Fitting a nanobody to the UPF0250 protein Thi970DRAFT_03327

The surface covered by the binder on Thi970DRAFT_03327, a UPF0250 protein from Chromatiaceae, is built from strands, a helical face and nearby loops. It mixes nonpolar side chains with charged ones. The binder is a nanobody of 114 residues, numbered sequentially along the chain rather than by an antibody scheme.

Target sequence: MTEAHGTVSVDPHASDAPESGETLLEFPSQFPIKAMGLAEQDIATLVLEILARHTDGVAPEQVRHRPSTNGKWLSVTVVFEAQSKAQLDAIYRELTAHEAIVYAL

Starting nanobody: QVQLVESGGGLVQAGGSLRLSCAASGSTLPIIAMGWYRQAPGKQRELVAAITFLGFITYADSVKGRFTLSRDNAKNTVYLQMNSLKPEDTAVYYCNVFLLEDYWGQGTQVTVSS

The predicted pose of the binder on its target:
């Protein structure tokens, strides 16, 4: 049986950390996710399906599209109410695993 | 209001290396992603490398194995180590910070001579 012991982190000097934003991702919050892929792959529908598995759903009207100048690529941004870091991690894991999604940010 | 300070571009011979850096300051919102895009003359701006606040890193296929993105969270700074440079890497490189929208640096020229 192998078990790793966790180390309890000492609290950082928190007085200045809130201004960076990285240490104060508070929930719930309006969170933007951007994903890119081939326009022919219906990236917006894929992103909505993934979000539906982890949220109360996101309306198609919340999806913004930015096609490339030659129309081959599509970038979609969805702003939704994120409830936790765990929710976001699960969403990003699914997005980055999908073969039709070139990248997710 | 986000301010981006880029550095590290220049002229280098093929096979050489450069290191770009970009420090972000002034953000009161969480930075969702930081990274680098590039644009060569007559071409579309393309993603080179980006890292999300969760630590996911994405590279363009054309730079995988040659470029390495790293981040110093304490300084809100990303670095792009560019090795084995090719003439095809010649472009203006832009730092990008994604919050609710994209914020862009002014760009730094990278020129790789054959």
């Amino acid at each position: 049986m192998t078990e790793a012991h966790g180390t309890v982190s000492v609290d950082p000097h928190a007085s200045d950390a809130p201004e960076s934003g990285e240490t104060l991702l508070e929930f719930p919050s309006q969170f933007p996710i951007k994903a890119m892929g081939l326009a022919e792959q219906d990236i917006a529908t894929l992103v909505l399906e993934i979000l539906a598995r982890h949220t109360d759903g996101v309306a198609p009207e919340q999806v913004r599209h930015r096609p490339s100048t030659n129309g081959k690529w599509l970038s979609v941004t969805v702003v939704f109410e994120a409830q936790s870091k765990a929710q976001l991690d699960a969403i990003y894991r699914e997005l980055t695993a999908h073969e039709a999604i070139v990248y997710a940010l | 209001q986000v301010q981006l300070v880029e550095s590290g571009g220049g002229l280098v011979q093929a096979g050489g290396s450069l290191r770009l850096s970009c420090a972000a300051s002034g953000s009161t919102l969480p930075i969702i992603a930081m990274g680098w895009y590039r644009q060569a003359p007559g071409k579309q701006r393309e993603l080179v490398a980006a890292i999300t606040f969760l630590g996911f890193i994405t590279y363009a296929d054309s730079v995988k194995g040659r470029f390495t993105l790293s981040r110093d969270n304490a300084k809100n700074t990303v670095y792009l180590q560019m090795n084995s440079l090719k003439p095809e890497d010649t472009a203006v490189y832009y730092c990008n910070v994604f919050l609710l929208e994209d914020y862009w640096g002014q760009g730094t020229q990278v020129t790789v001579s054959s």

All structures and binding effects described here are computed, and none has been measured. Each mutant is made from the best design so far, the incumbent, and is compared with it.

The first mutant combines T58F in CDR2 with F98R in CDR3. There is reason to expect that the pair makes binding stronger. Binder T58 only grazes target Y103, whereas the larger phenylalanine lies against target T96, Y103, A104 and L105. Arginine at 98 gives up target P32, keeps K34 and L105, and adds a hydrogen bond to the L105 backbone. Binder F56 also gains target R93. Better burial and the new bond could both contribute. This mutant becomes the incumbent.

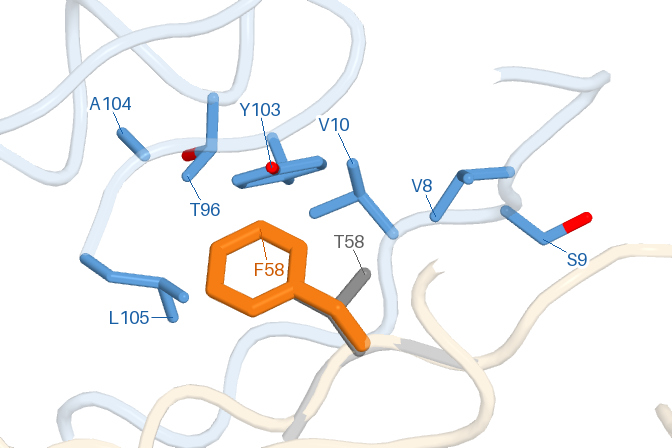
T58F near target T96, Y103, A104 and L105, with the old side chain gray, the new one orange and target residues blue. Dashes in these pictures mark polar contacts in a single prediction; the text goes by what most predictions agree on, which may be fewer bonds.

I31Y with D102S appears, in prediction, highly detrimental to binding. In the incumbent, I31 brushes target T23 and D102 forms a salt bridge with target K34. The mutant cannot be placed reliably on the target, so there are no new contacts to read. Added bulk at 31 or lost charge at 102 could be responsible, and neither replacement is kept.

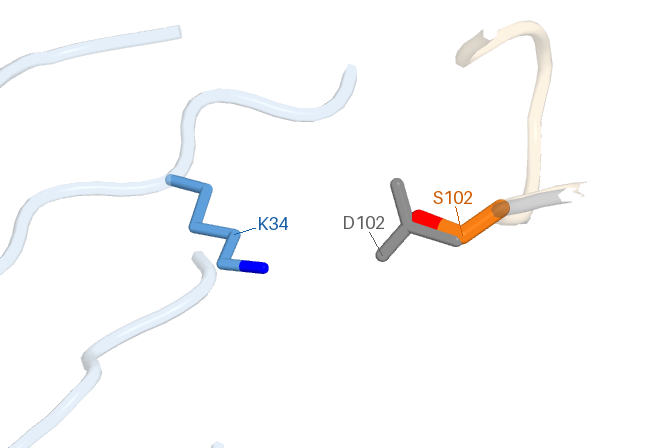
D102S beside target K34, with the mutant laid onto the earlier pose.

G55H and R98Y have as their predicted consequence for complex formation a large loss. Binder G55 has no steady contact, and histidine barely reaches target S15. Tyrosine at 98 meets target P32, K34 and L105, with its hydrogen bond going to the backbone of P32 instead of L105. The binder shifts, parting its A50 from target L105 and its L54 from target D89. A side chain can look well seated while packing elsewhere suffers. The incumbent stays.

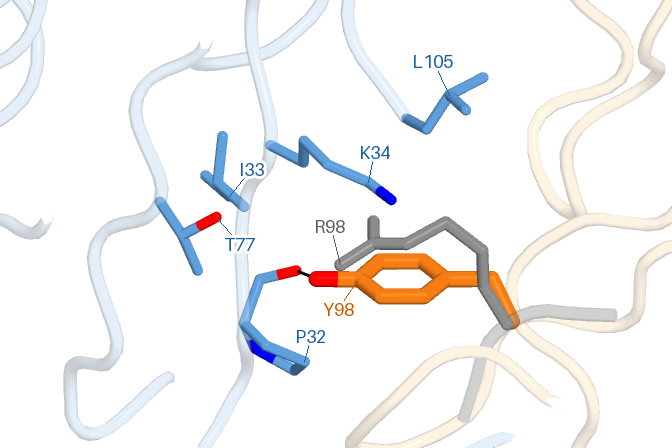
R98Y among target P32, K34 and L105.

There is reason to expect that I31S with L54Y makes binding much weaker. Binder I31 hardly touches the target, but L54 nestles against helical target residues K85, L88, D89 and Y92. No trustworthy pose emerges for the mutant, which is dropped. Tyrosine may be too large for the leucine's place, although the pair does not isolate that effect.

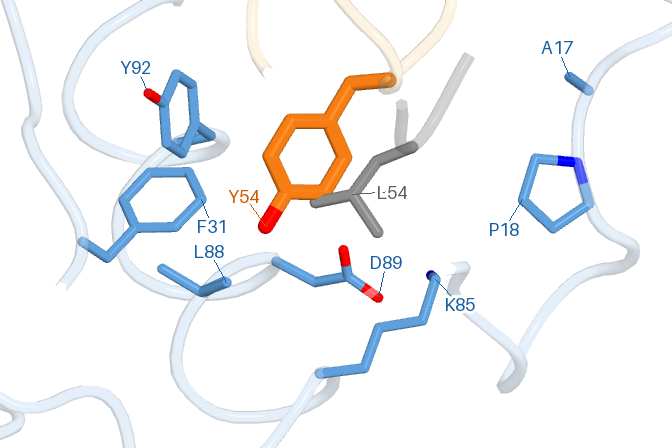
L54Y near target K85, L88, D89 and Y92.

L100F appears beneficial to modelled binding. This CDR3 leucine rests on target Q30 and P32. Phenylalanine keeps both and extends to target V79 as the pose adjusts, so the broader ring plausibly covers more nonpolar strand surface. L100F joins T58F and F98R in the incumbent.

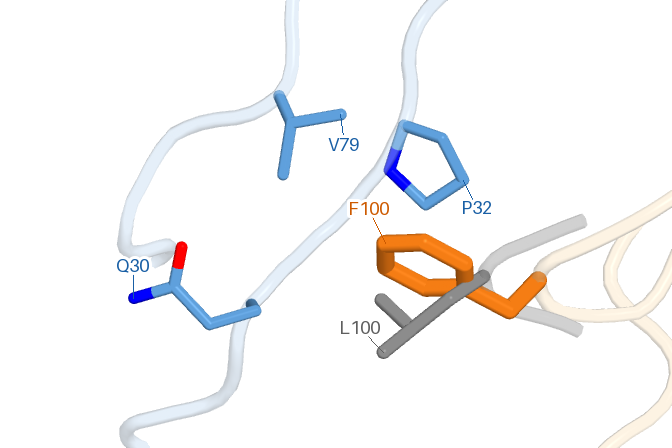
L100F with target Q30, P32 and V79.

For I51V with L54F, the computed consequence for complex formation is a large loss. Neither residue at binder position 51 holds a steady target contact. Phenylalanine at 54 retains target K85, L88 and Y92 but loses D89. The pose moves, separating binder F53 from target L88 and binder F58 from target A104. A rigid ring may fit the helix less well than leucine, though I51V could act indirectly. Both are discarded.

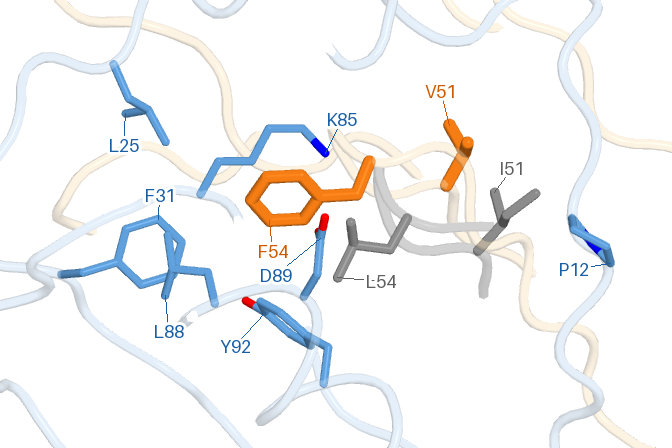
L54F and I51V, shown with target F31, K85, L88, D89 and Y92.

We can expect P30I with L54Y to make binding far weaker. The incumbent's P30, in CDR1, lies against target L24 and L25, while its L54 sits on the helix. The mutant finds no dependable position and is set aside. Suspicion again falls on tyrosine at 54, but removing proline could also alter the shape of CDR1.

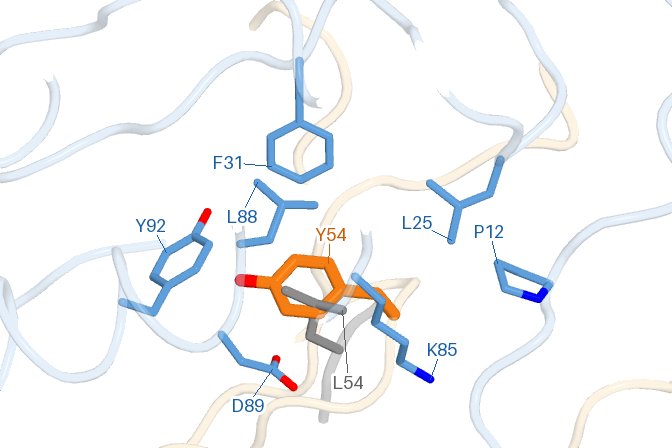
L54Y amid target L25, F31, K85, L88 and Y92.

T52N appears inconsequential for predicted binding. Threonine packs against target L105, whereas asparagine only skims target Y92. In the shifted pose, binder F58 exchanges target T96, A104 and L105 for G6 and T7, and binder I57 gains a backbone hydrogen bond with target S9. The gains and losses seem to cancel, and the incumbent is unchanged.

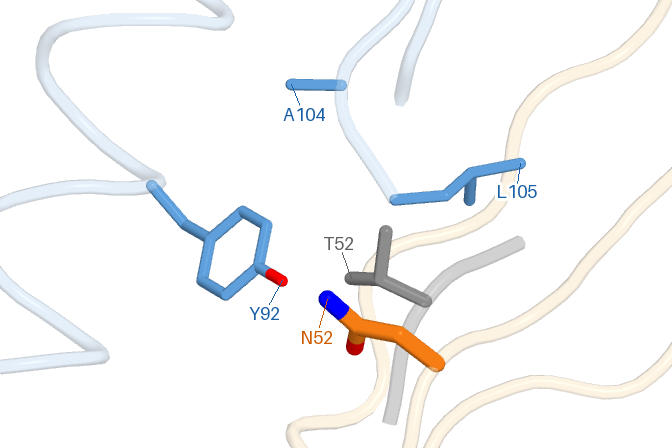
T52N near target Y92, A104 and L105.

Pairing T52N with F53I yields a predicted gain in complex formation. Here asparagine keeps the contact with target L105. Isoleucine at 53 retains target L25 and F31 and trades L88 for L24. As the pose shifts, binder L54 loses target D89, binder F58 loses target T96 and A104, and binder R98 comes close to the like charge of target K34. Since T52N alone makes little difference, the gain points to F53I, by itself or in cooperation with N52. A branched aliphatic chain may suit the target's leucine-bearing loop. Both replacements enter the incumbent.

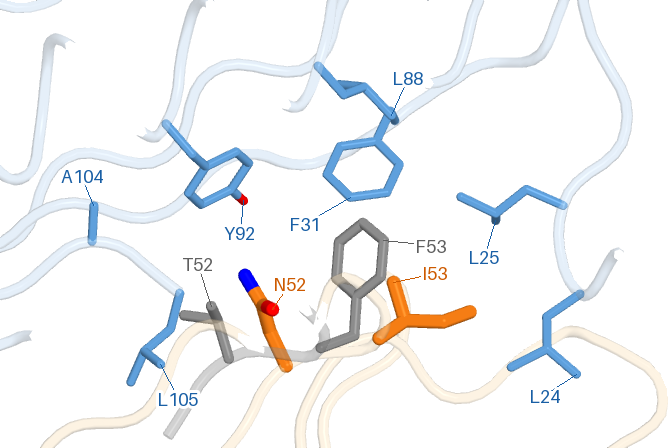
F53I and T52N with target L24, L25, F31, L88 and L105.

There is reason to expect that I51L with I57F makes binding much weaker. Binder I51 lightly touches target A14, S15 and L105, and I57 bonds backbone to backbone with target S9. The mutant has no convincing docked arrangement. Phenylalanine offers the same backbone groups, so the contacts do not explain the loss, though removing strand-favoring isoleucines might unsettle CDR2. The incumbent stands.

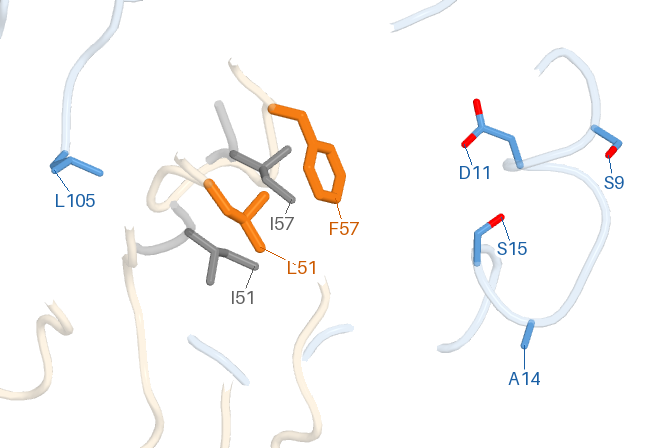
I57F and I51L near target S9, A14, S15 and L105.

I53F with R98F, restoring two starting residues, appears detrimental to computed binding. Binder position 53 trades target L24 back for L88. Phenylalanine at 98 packs against target P32 and K34 but cannot reproduce arginine's hydrogen bonds to the backbones of target P32 and L105. Binder N52 also loses target L105. A contact from binder F56 to target V8 and a salt bridge from binder D102 to target K34 apparently fail to compensate, and the pair is rejected.

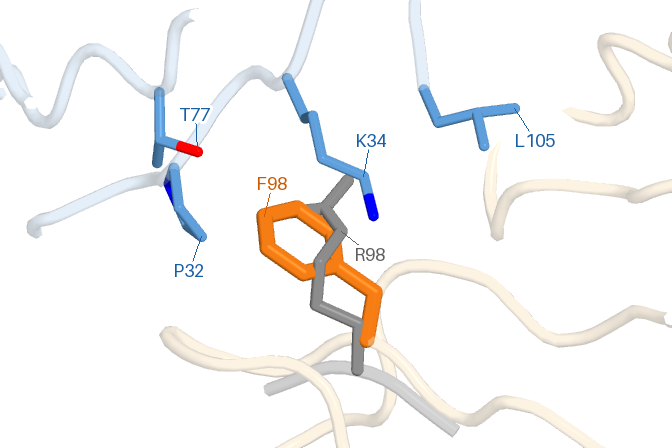
R98F beside target P32, K34 and L105.

Y59K and E101D together make no appreciable difference to predicted complex formation. The backbone hydrogen bond between binder Y59 and target T7 disappears with lysine. Binder E101 has no steady partner, and aspartate just reaches target R64. That backbone bond seems dispensable in this setting. Neither replacement is adopted.

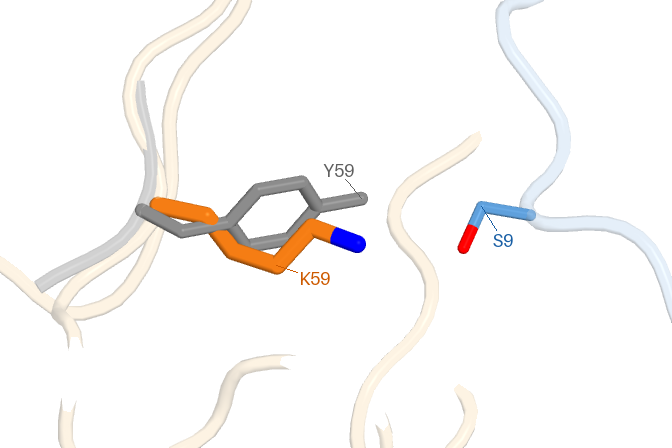
Y59K shown with target S9.

A50S with L54Y is expected to make binding far weaker. Binder A50 presents its methyl group to target L105, and L54 meets target K85, L88 and Y92. The mutant's placement is too uncertain to interpret, and the incumbent remains. A hydroxyl beside target L105 may be costly, but L54Y has now fared badly with three different companions, making it the likelier cause.

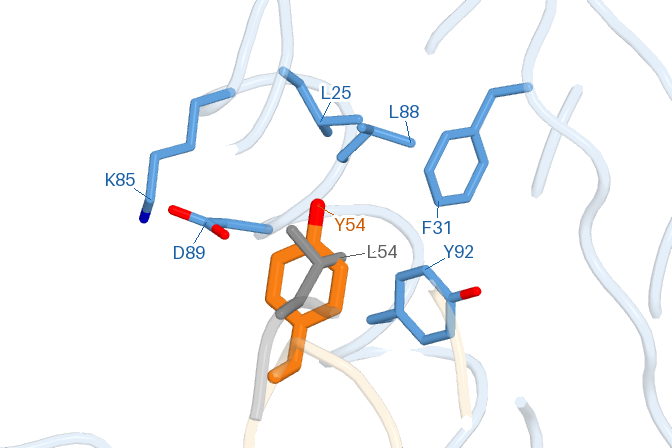
L54Y among target F31, K85, L88 and Y92.

F58Y appears to matter little for modelled binding. The ring keeps target G6, V8 and Y103 while losing T7, and binder Q44 gains a hydrogen bond to target N70. The site seems to accept either aromatic residue, with no clear reward for the hydroxyl. Phenylalanine is retained.

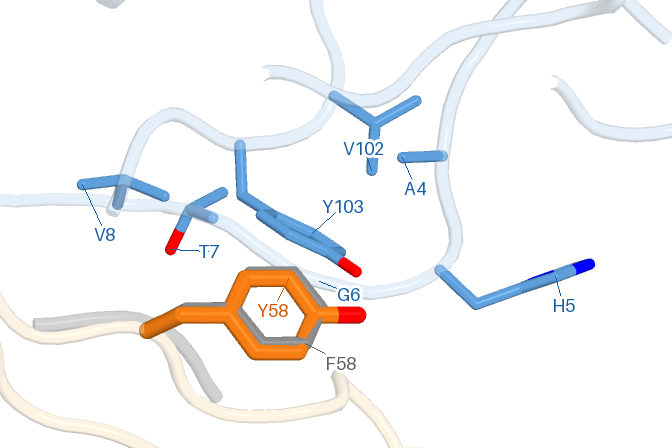
F58Y near target G6, T7, V8 and Y103.

For I32V, the predicted consequence for complex formation is essentially nil. Both residues at this CDR1 position lie against target F31 and P32, suggesting that isoleucine's extra carbon adds little. The incumbent keeps I32.

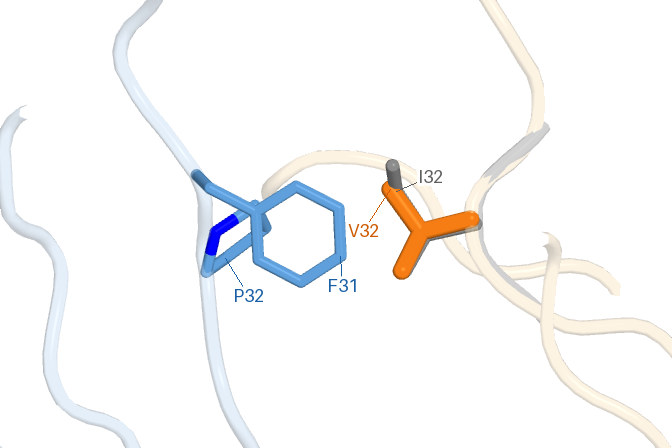
I32V beside target F31 and P32.

There is reason to expect that F58Y with R98K makes binding weaker. Tyrosine holds target G6 and Y103 and exchanges T7 and V8 for V102. Lysine packs against target K34 and L105 but lacks arginine's backbone hydrogen bonds. Because F58Y alone is about neutral, R98K is the probable cause, which suggests that positive charge cannot substitute for the guanidinium group's spread of donors. The mutant is not kept.

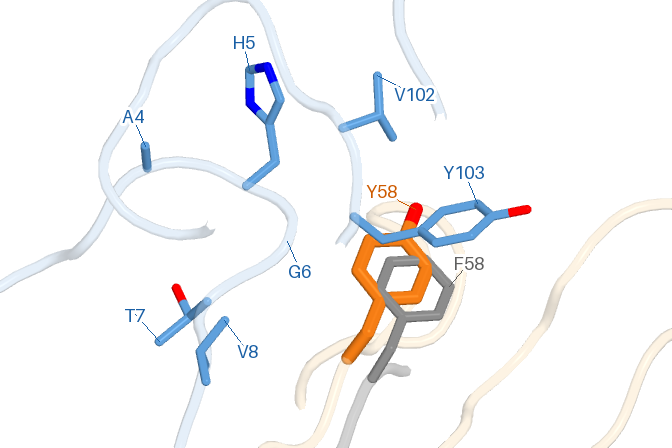
F58Y with target G6, T7, V8, V102 and Y103.

R98G appears detrimental to predicted binding. Glycine loses both the packing against target K34 and the bonds to the backbones of target P32 and L105. Binder D102 regains its salt bridge with target K34, and binder N73 bonds to target S20. Even so, arginine's interactions seem worth more than relief from a neighboring like charge, and R98 stays.

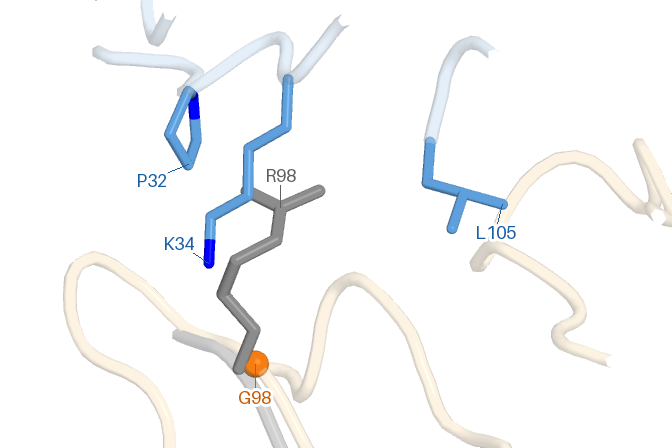
R98G near target P32, K34 and L105.

N52D with I57V brings a large computed loss in complex formation. In the incumbent, N52 rests on target L105 and the I57 backbone pairs with target S9. No reliable complex is obtained for the mutant. Burying a negative charge near leucine could be expensive, but the two replacements cannot be separated, and neither is carried forward.

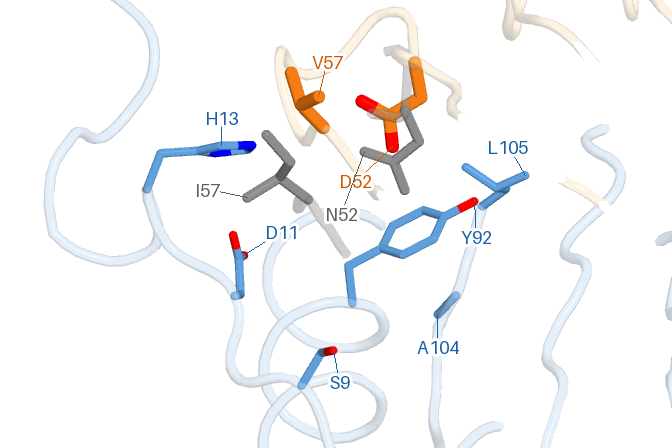
I57V and N52D with target S9, Y92, A104 and L105.

The best design overall carries T52N, F53I, T58F, F98R and L100F. It is predicted to bind far better than the starting nanobody, with a confidently modelled interface.

Final nanobody: QVQLVESGGGLVQAGGSLRLSCAASGSTLPIIAMGWYRQAPGKQRELVAAINILGFIFYADSVKGRFTLSRDNAKNTVYLQMNSLKPEDTAVYYCNVRLFEDYWGQGTQVTVSS

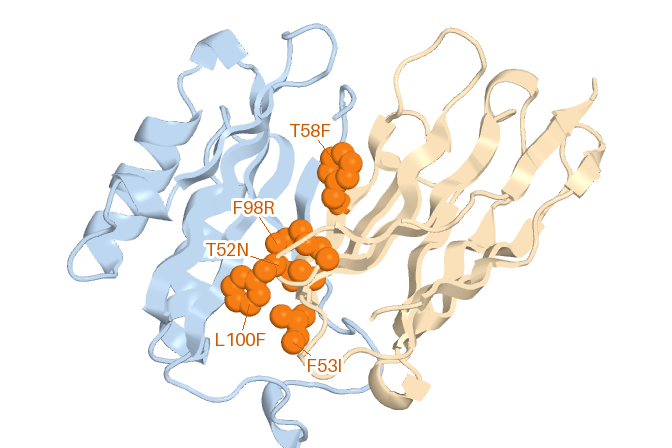
The whole final complex, with the target pale blue, the binder pale orange and side chains that differ from the start as orange spheres.

The predictions favor a largely nonpolar CDR2 spanning the target's loop, helix and strands. They prefer isoleucine at binder position 53, alongside N52, against target L24, L25 and F31, and leucine at 54 against target K85, L88 and Y92. Position 58 takes phenylalanine or tyrosine near target V8 and Y103. Binder F56 covers target V10, Y92, R93 and T96, though it is never varied, and binder A50 and N52 offer small, uncharged side chains to target L105. The backbones of binder I57, Y59 and D61 pair with target S9, T7 and H5.

In CDR3, the predictions favor arginine at 98, bonding to the backbones of target P32 and L105, and phenylalanine at 100 over target Q30, P32 and V79. In CDR1, isoleucine and valine serve about equally at 32. They argue against giving up R98, even when a salt bridge to target K34 returns, and against an aromatic ring at 54, although that evidence comes entirely from paired replacements. With the same reservation, they counsel caution over an acid at 52 and over changes to the binder's isoleucines at 51 and 57.